Interviewer: The target is an RNase III domain-containing protein from a Candidatus Bathyarchaeota archaeon, possibly just one domain of it.

Target sequence: MMKLFPFVEKFRSLEEVMADHKLAALGDAFVNFVYSLALSKKENRPLGIRVKGSVLSKSLKAAELRGFLPSRIDSHAQADAAEALIVYAWMRNIISINEAISILSEADTATEAFTRLLRVIAERIKKKERKGLF

Starting antibody Fv, heavy chain (HC) and light chain (LC), each numbered sequentially: VH: DVQLKQSGSSLVQPSQSLSVTCTVSGFSLTKYGVHWVRQSPGKGLEWLGVIFSFGYAMYNAAFISRLSITKDNSKSQVFFKMNSLQARDTAIYYCARDLNPKVAMDPMAYWGQGTSVTVSS VL: DIQVTQTPSSLSASLGGKVTITCKTSQDIEGFLAWYQHKPGKGPRLLIHYADELQPGIPSRFSGSGSGRDYSFSISNLEPEDIATYYCLQDDLTSTFGGGTKLEIK

In silico complex, binder last:
């Protein structure tokens, strides 16, 4: 059986994941696609939309994930870190697209939606790390 | 001293809704998730869903269209609501606390006394 | 959805004997499997989590093992209080109970 994304196994820490610019670029595409699907489900019609960087940076802070980042980084780098983490989690089978759509479509605001998604991801990573699996 | 106390037995007519309140003590709903599980005569134990410490609710896919789990942290109460009950939903319904605080999916360590629910014709 | 197949559905065994119950999952769950004992009129009792970690107060004659998709649970030196229905629970990303195993002592 062939793995689709063997390159994700080369990351040695969440700090490396959240700082990788190429992973963040891929994450930007992933996050916009999945959020568009979540809104399409919620509104019961096709919608294409991009997630604001401010939503992602606020969500990263609310999910208490800034501790993996250097001090005093700007909101654009925080938004990139959120995007990188989300696509990384998907590639590692920590979150599925269907579950991400469900989480994102159930919240009242985009910031709440992404805060919940990031909290789910972080808690799953912590569970696996405690058992030596990440 | 960890306790989960559930509201009492219900007789429900077909197509009606079930509401069960789980009142907890000895721990905080801001630190532990609370699950719902039922035991039916034909199927044994079934996991229905969980509300995590941070307020995210996750449901068994078979029940998601008719199940709502919510909570009030300040009252130490978890609310279970299931709509459109039928005879096959006759079961004992349990709430149960996570084994560990502030984790993702976790096994259930402390259980309520159960709420017997009968769906009559 | 993760399927959980628990076998056998029932067992009959003698006092002092040993029984083994198995659970197989449709995908690798990385050891996130628990075992429960359920007696009529009582809530379920957690015996083992993470495949082989015994809960405090549970006798060492209960044991678990396994990895990946294949997990086993054993009771040695069977006692009358072990009459119950036993369930596995996979708890990786979601939760799914096995179908249960009714244990009778003859």
């Amino acid at each position: 059986m062939m793995k689709l994304f063997p390159f994700v196994e080369k990351f040695r820490s969440l700090e490396e994941v959240m700082a990788d610019h190429k992973l963040a670029a891929l994450g930007d595409a992933f996050v916009n696609f999945v959020y568009s699907l979540a809104l399409s489900k919620k509104e019961n019609r096709p919608l294409g939309i991009r997630v604001k960087g401010s939503v992602l940076s606020k969500s990263l802070k609310a999910a208490e994930l800034r501790g993996f980042l250097p001090s005093r980084i700007d909101s654009h780098a925080q938004a990139d870190a959120a995007e990188a983490l989300i696509v990384y989690a998907w590639m590692r089978n920590i979150i599925s697209i269907n579950e991400a759509i469900s989480i994102l479509s159930e919240a009242d605001t985009a910031t709440e939606a992404f805060t919940r998604l990031l909290r789910v991801i972080a808690e799953r990573i912590k569970k696996k790390e405690r058992k030596g699996l990440f | 001293d960890v306790q989960l106390k559930q509201s009492g037995s219900s007789l429900v007519q077909p197509s009606q809704s079930l509401s069960v309140t789980c009142t907890v003590s000895g721990f905080s709903l801001t630190k532990y998730g609370v699950h719902w599980v039922r035991q039916s005569p034909g199927k044994g134990l079934e996991w229905l869903g969980v509300i995590f410490s941070f307020g995210y609710a996750m449901y068994n896919a078979a029940f998601i269209s008719r199940l709502s789990i919510t909570k009030d942290n300040s009252k130490s109460q978890v609310f279970f609501k299931m709509n459109s009950l039928q005879a096959r939903d006759t079961a004992i319904y349990y709430c149960a606390r996570d084994l560990n605080p502030k984790v993702a999916m976790d096994p259930m360590a402390y259980w309520g006394q159960g709420t017997s629910v009968t769906v009559s014709s | 959805d993760i399927q959980v197949t628990q076998t056998p559905s029932s067992l009959s065994a003698s006092l002092g004997g040993k029984v083994t119950i198995t659970c197989k999952t449709s995908q690798d769950i990385e050891g996130f499997l628990a075992w429960y004992q359920h007696k009529p009129g009582k809530g379920p009792r957690l015996l083992i989590h993470y495949a082989d970690e015994l809960q405090p107060g549970i006798p060492s004659r209960f044991s678990g093992s396994g990895s990946g998709r294949d997990y086993s649970f054993s009771i040695s030196n069977l006692e009358p209080e072990d009459i119950a229905t036993y369930y596995c629970l996979q708890d990786d990303l979601t939760s799914t109970f096995g179908g249960g195993t009714k244990l009778e002592i003859k």

Designer: None of these binders has been made or tested, so every structure and binding effect is a prediction.

Interviewer: The first round pairs HC Lys102Glu with LC Leu93Arg. The lysine grazes the target's Glu123 and Arg130, and the leucine rests against its Arg124. Do these mutations damage the interface?

Designer: No, predicted binding improves, making this the best design so far. HC Glu102 forms a salt bridge with the target's Lys126. LC Arg93 forms one with Glu99 and hydrogen-bonds to the backbone of the target's Asn93, despite the like charge of Arg124 nearby. Better polar pairing probably helps, though the credit can't be divided.

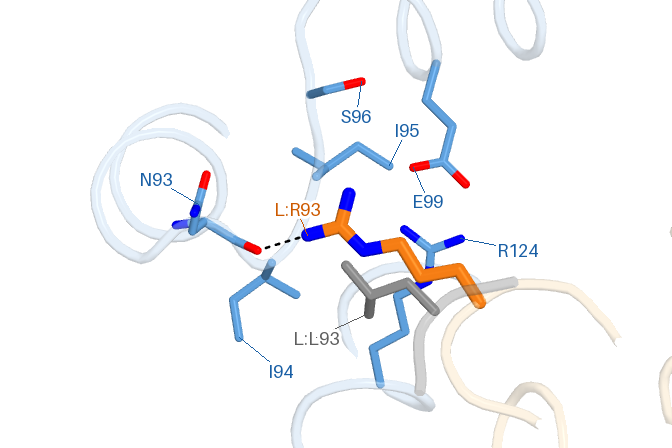
LC Leu93Arg, with the old side chain gray, the new one orange, and target residues including Asn93, Glu99 and Arg124 blue. Throughout, dashed lines are the polar contacts of just the one model drawn; the text follows the consensus of the predictions, so the two can differ.

Interviewer: Building on that come HC Gly55Ser and HC Met105Ile. The glycine has no stable contact, while the methionine has a backbone hydrogen bond with the target's Lys127. Is affinity left intact?

Designer: Predicted affinity actually increases, and both are kept. HC Ser55 makes no stable contact either, and HC Ile105 retains the backbone bond. HC Pro101 gains one with the target's Arg130 as HC Asn100 loses its hydrogen bond there. The loops may settle differently, but the contacts explain little.

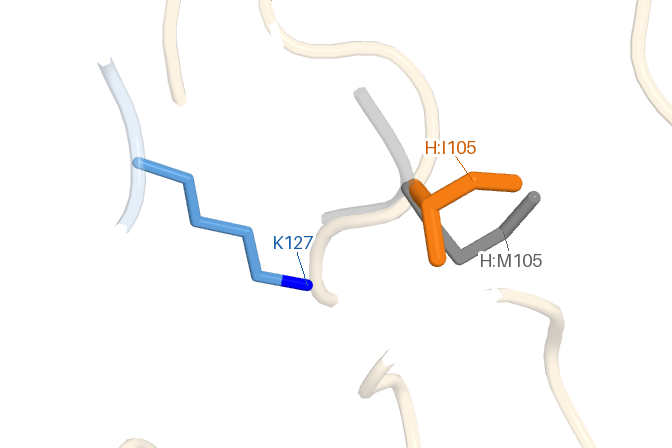
HC Met105Ile beside the target's Lys127.

Interviewer: LC Phe32 lies against the target's Lys127, Lys131 and Leu133, and LC Tyr50 against the last two. What do LC Phe32Gln and LC Tyr50Glu do to affinity?

Designer: They reduce it sharply in the prediction, so neither stays. The glutamine hydrogen-bonds to Lys127 and the glutamate pairs with Arg130 and Lys131, but both lose Leu133, and LC Glu53 loses its salt bridge to Lys131. Polar bonds seem a poor substitute for rings covering leucine and the greasy stems of lysines.

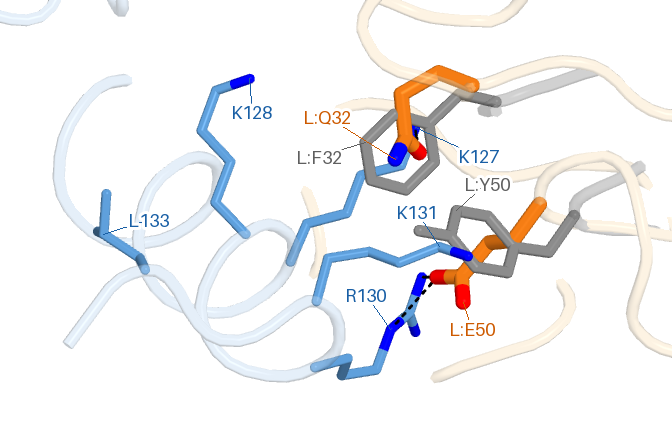
LC Phe32Gln and LC Tyr50Glu near the target's Lys127, Arg130, Lys131 and Leu133.

Interviewer: HC Asp98 has no stable contact with the target. Does HC Asp98Ser hurt binding?

Designer: No, binding is predicted to benefit, and the serine joins the best design so far. It makes no stable contact itself, but HC Glu102 now nestles against the target's Lys126. The effect is presumably indirect, perhaps through the shape of the CDR-H3 loop.

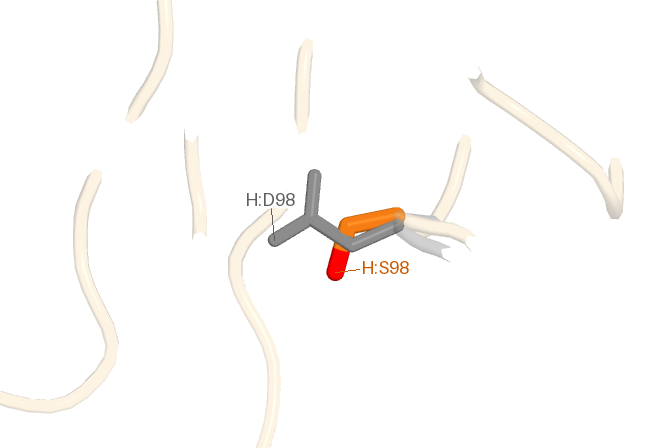
HC Asp98Ser, with no target residue close enough to draw.

Interviewer: Next are HC Pro101Leu and LC Arg93Ser. The proline's backbone bonds to the target's Arg130, and the arginine engages its Asn93, Glu99 and Arg124. Does affinity survive?

Designer: No, computed affinity drops steeply, and both are discarded. The leucine touches the target's Glu123 and Lys127, but the serine makes no lasting contact. The binder shifts, and HC Phe52 comes away from Val120 and Glu123. Serine is probably too short, and losing proline may loosen the loop.

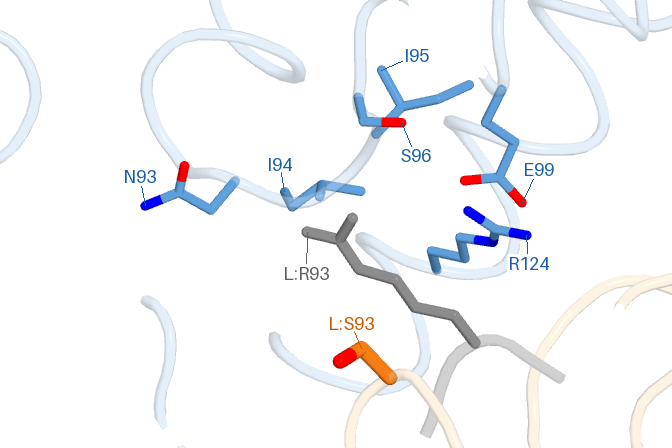
LC Arg93Ser near the target's Asn93, Glu99 and Arg124.

Interviewer: HC Ala104 has a backbone hydrogen bond with the target's Glu123, and LC Glu30 a salt bridge with its Lys128. What happens with HC Ala104Asn and LC Glu30Trp?

Designer: Predicted affinity falls a long way, so we keep the earlier residues. The asparagine adds a hydrogen bond to Glu123, while the tryptophan trades the salt bridge for packing on Lys128 and Leu133. HC Phe52 and HC Phe54 both lose Glu123. Crowding by asparagine or the lost charge pair could be responsible.

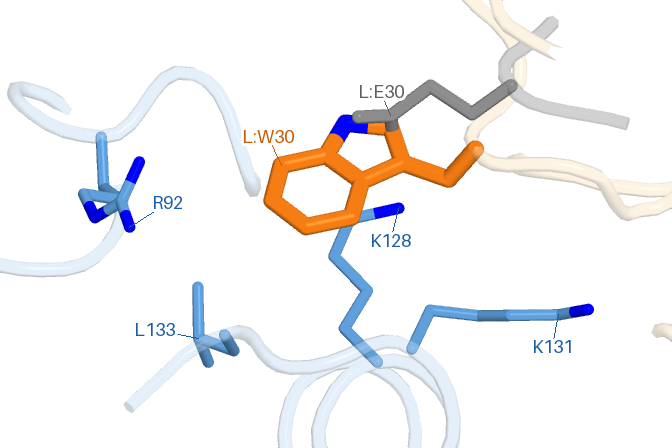
LC Glu30Trp near the target's Lys128, Lys131 and Leu133.

Interviewer: HC Tyr56 sits against the target's Ile103, Arg116 and Val120 and hydrogen-bonds to Glu106. HC Val103 touches its Lys126 and Lys127. Do HC Tyr56Ile and HC Val103Glu harm the interface?

Designer: Yes, binding likely suffers badly, and the pair is dropped. The prediction settles on no reliable arrangement, so I can't describe new contacts. Isoleucine lacks tyrosine's reach and hydroxyl, which may matter, but the glutamate could contribute too.

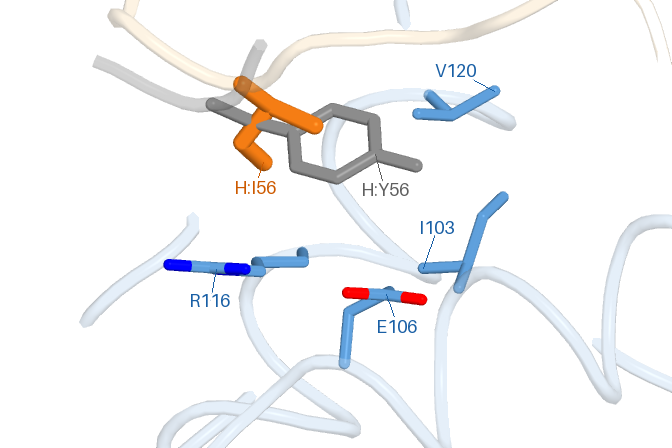
HC Tyr56Ile with the target's Ile103, Glu106, Arg116 and Val120.

Interviewer: HC Ser53 only brushes the target's Glu123, the backbone partner of HC Ala104. Does affinity hold with HC Ser53Lys and HC Ala104Ile?

Designer: No, it is predicted to be much weaker, and neither is retained. The lysine forms a salt bridge with Glu123, and the isoleucine presses on Val120 and Glu123 without the backbone bond. Both HC Phe52 and HC Phe54 again lose Glu123, suggesting there is little spare room here.

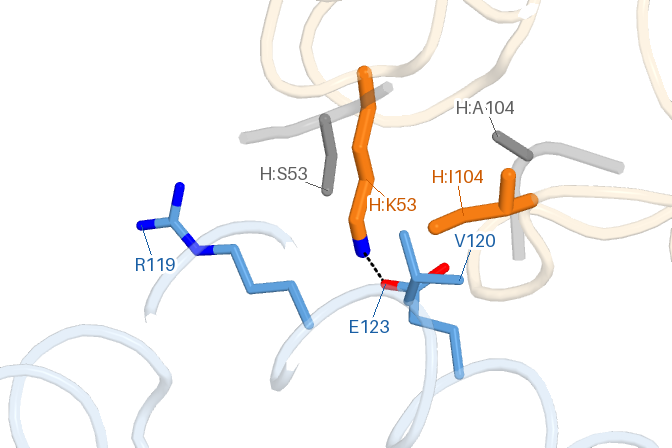
HC Ala104Ile and HC Ser53Lys near the target's Arg119, Val120 and Glu123.

Interviewer: What about HC Phe52Trp with LC Glu30Asp? The phenylalanine leans on the target's Val120 and Glu123, and the glutamate pairs with its Lys128.

Designer: Modelled affinity drops heavily, so both are rejected. Each new residue keeps the old partners, yet HC Phe54 loses Glu123 and HC Tyr56 loses its bond to Glu106. A larger ring may displace its neighbors, though the shorter acid can't be excluded.

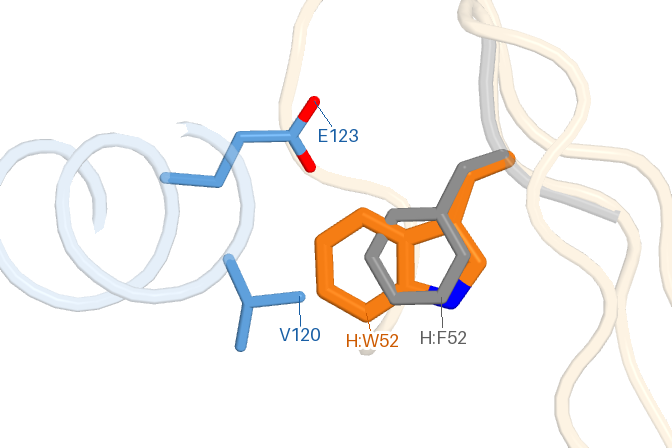
HC Phe52Trp beside the target's Val120 and Glu123.

Interviewer: Now HC Phe52Val changes that same ring, alongside HC Asn100Thr, where the asparagine rests on the target's Arg130. Is the interface damaged?

Designer: Yes, severely in the prediction, and we keep neither. The threonine hydrogen-bonds to Arg130, but the valine has no stable contact, and HC Glu102 and HC Val103 stop packing against the target's Lys126. Valine is probably too small to fill the ring's place.

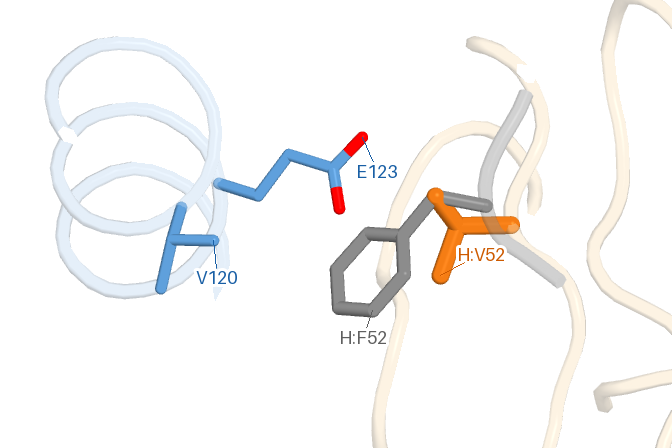
HC Phe52Val near the target's Val120 and Glu123.

Interviewer: Take HC Ser53Tyr and HC Asn100Gln, at the positions grazing the target's Glu123 and resting on its Arg130. Is affinity preserved?

Designer: No, expected affinity is far lower, so these go too. The glutamine touches and hydrogen-bonds to Arg130, while the tyrosine only skims Arg119 and Glu123. HC Phe52 loses Val120 and HC Phe54 loses Glu123. Bulk at HC 53 may again disturb the neighboring rings, though that mutation isn't isolated.

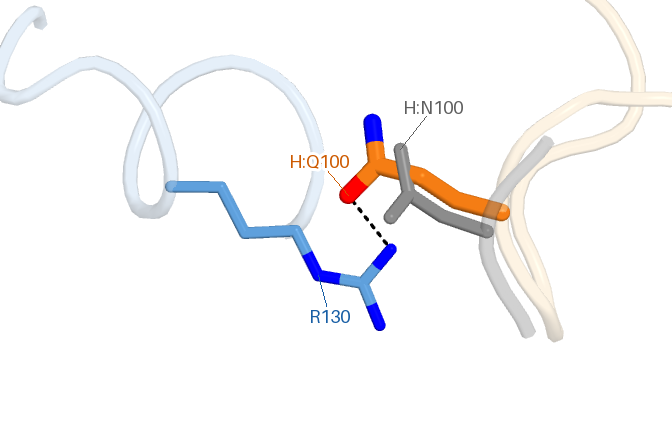
HC Asn100Gln beside the target's Arg130.

Interviewer: HC Tyr56 spans the target's Ile103, Glu106, Arg116 and Val120, and LC Tyr50 lies on its Lys131. How do HC Tyr56Val and LC Tyr50Phe affect affinity?

Designer: They greatly reduce predicted affinity and aren't carried forward. The phenylalanine keeps Lys131 and adds Leu133, but the valine reaches only Arg116. I suspect the lost packing and hydrogen bond at HC 56, though the pair can't prove it.

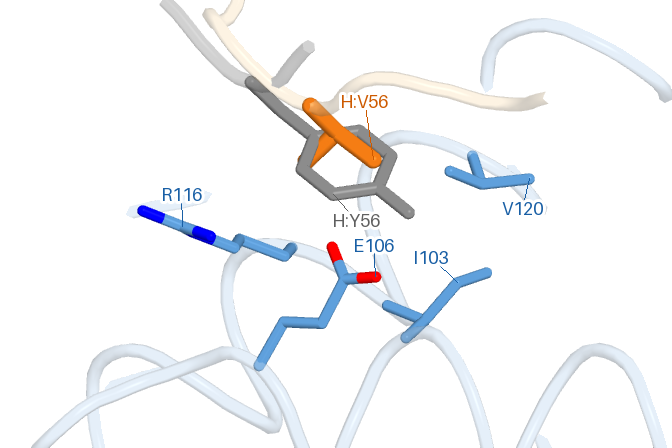
HC Tyr56Val near the target's Ile103, Glu106, Arg116 and Val120.

Interviewer: LC Asp91 has a backbone hydrogen bond with the target's Lys127. Does LC Asp91Asn alone weaken binding?

Designer: Yes, predicted binding is far worse, so aspartate stays. The asparagine has no stable contact, the binder moves, and LC Phe32 loses the target's Leu133. Since these side chains are similar in size, the negative charge may help position the loop by this lysine-rich surface.

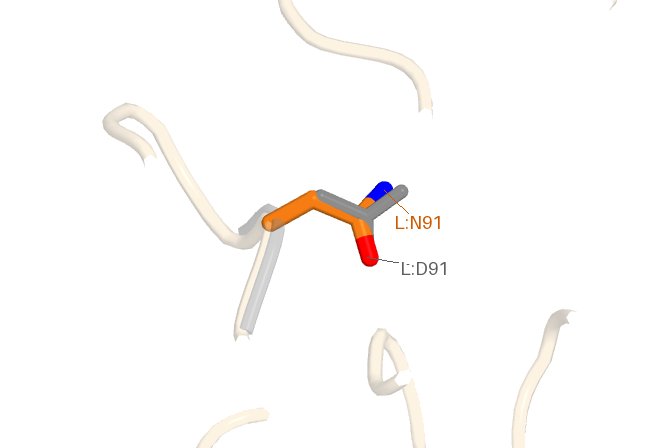
LC Asp91Asn, with the old binder laid onto the new pose and no target residue close enough to draw.

Interviewer: Then come HC Phe52Asn and HC Ile105Leu. The ring covers the target's Val120 and Glu123, and the isoleucine has the backbone bond with its Lys127. Does affinity remain intact?

Designer: No, computed affinity plunges, and both are set aside. The leucine keeps the backbone bond, while the asparagine exchanges packing for a hydrogen bond to Glu123. HC Phe54 loses Glu123 and HC Tyr56 its bond to Glu106. Phenylalanine may brace these neighbors, although all its replacements come with a second mutation.

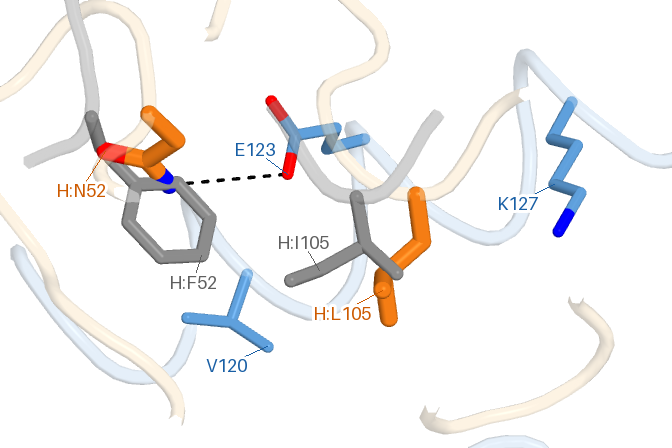
HC Phe52Asn and HC Ile105Leu near the target's Val120, Glu123 and Lys127.

Interviewer: HC Val103 sits against the target's Lys126 and Lys127. What does HC Val103Tyr do?

Designer: It leaves predicted affinity about the same, so valine remains. The ring additionally reaches the target's Glu123 and Arg130, but HC Glu102 loses its salt bridge to Lys126. The gain and loss may cancel.

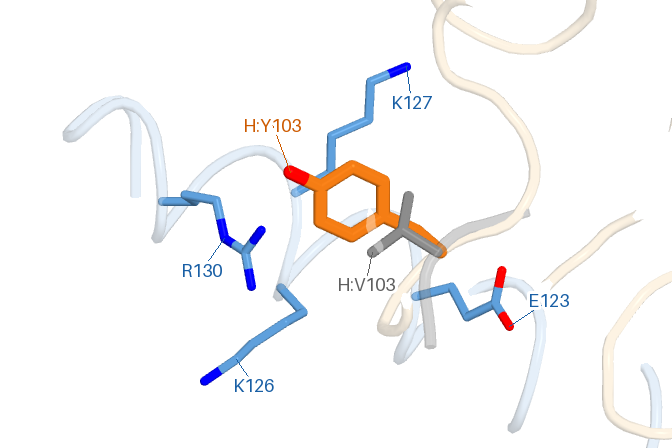
HC Val103Tyr among the target's Glu123, Lys126, Lys127 and Arg130.

Interviewer: Does HC Tyr56Gln by itself damage the interface, where tyrosine meets the target's Ile103, Glu106, Arg116 and Val120?

Designer: Yes, binding is expected to suffer greatly, and tyrosine stays. Glutamine touches only Arg116. This isolates the position and fits the isoleucine and valine results: it seems to need a broad ring with a hydroxyl that reaches Glu106.

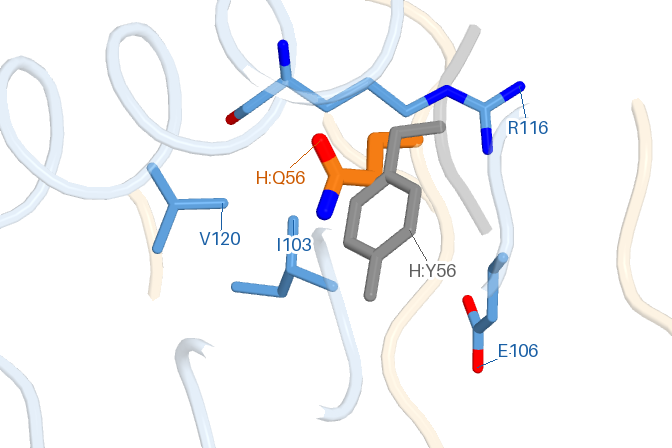
HC Tyr56Gln near the target's Ile103, Glu106, Arg116 and Val120.

Interviewer: HC Ser98 has no stable contact, and LC Arg93 engages the target's Asn93, Glu99 and Arg124. Does affinity hold with HC Ser98Gly and LC Arg93Gln?

Designer: Yes, predicted affinity is roughly unchanged, so the best design so far stands. The glycine also lacks stable contacts. The glutamine gives up the Glu99 salt bridge but hydrogen-bonds to the backbone of the target's Asn93 and Ile94 and still lies against Arg124. Reach and hydrogen bonding may matter more here than charge.

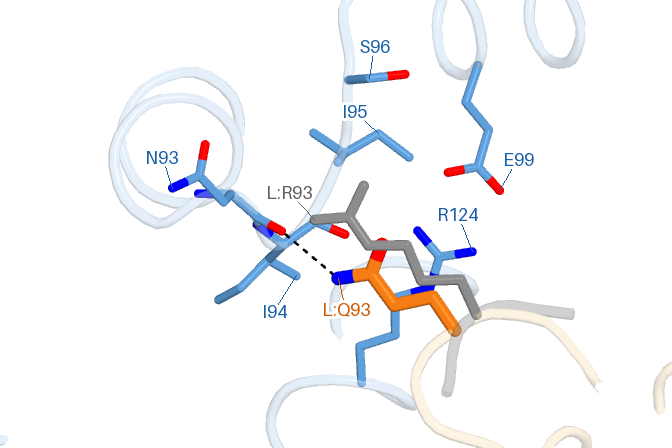
LC Arg93Gln near the target's Asn93, Ile94, Glu99 and Arg124.

Interviewer: Which design is best overall?

Designer: The one from round four, carrying HC Gly55Ser, HC Asp98Ser, HC Lys102Glu, HC Met105Ile and LC Leu93Arg. It is predicted to bind far better than the start, with a confidently modelled interface.

Final sequence: VH: DVQLKQSGSSLVQPSQSLSVTCTVSGFSLTKYGVHWVRQSPGKGLEWLGVIFSFSYAMYNAAFISRLSITKDNSKSQVFFKMNSLQARDTAIYYCARSLNPEVAIDPMAYWGQGTSVTVSS VL: DIQVTQTPSSLSASLGGKVTITCKTSQDIEGFLAWYQHKPGKGPRLLIHYADELQPGIPSRFSGSGSGRDYSFSISNLEPEDIATYYCLQDDRTSTFGGGTKLEIK

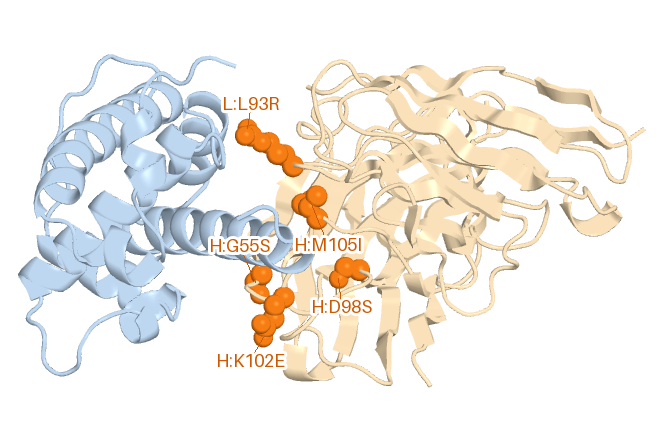
The whole final complex, with the target pale blue, the binder pale orange and side chains that differ from the start as orange spheres.

Interviewer: What does this target want from a binder?

Designer: The predictions favor aromatic cover on its helical face: tyrosine at HC 56 over Ile103 and Val120 and bonded to Glu106, with HC Phe52 and HC Phe54 against Glu123. Small residues at HC 53 and HC 104 seem to leave those rings room.

Along the target's basic stretch, they favor rings at LC 32 and LC 50, backbone bonds to Lys127, and acids at HC 102 and LC 30 facing Lys126 and Lys128. LC 93 appears to suit a long polar side chain, and HC 98 a small neutral one. The clearest things to avoid are replacing HC Tyr56 and neutralizing LC Asp91. Judging from paired mutations, the predictions also disfavor crowding the target's Glu123 or trading aromatic packing for extra polar bonds.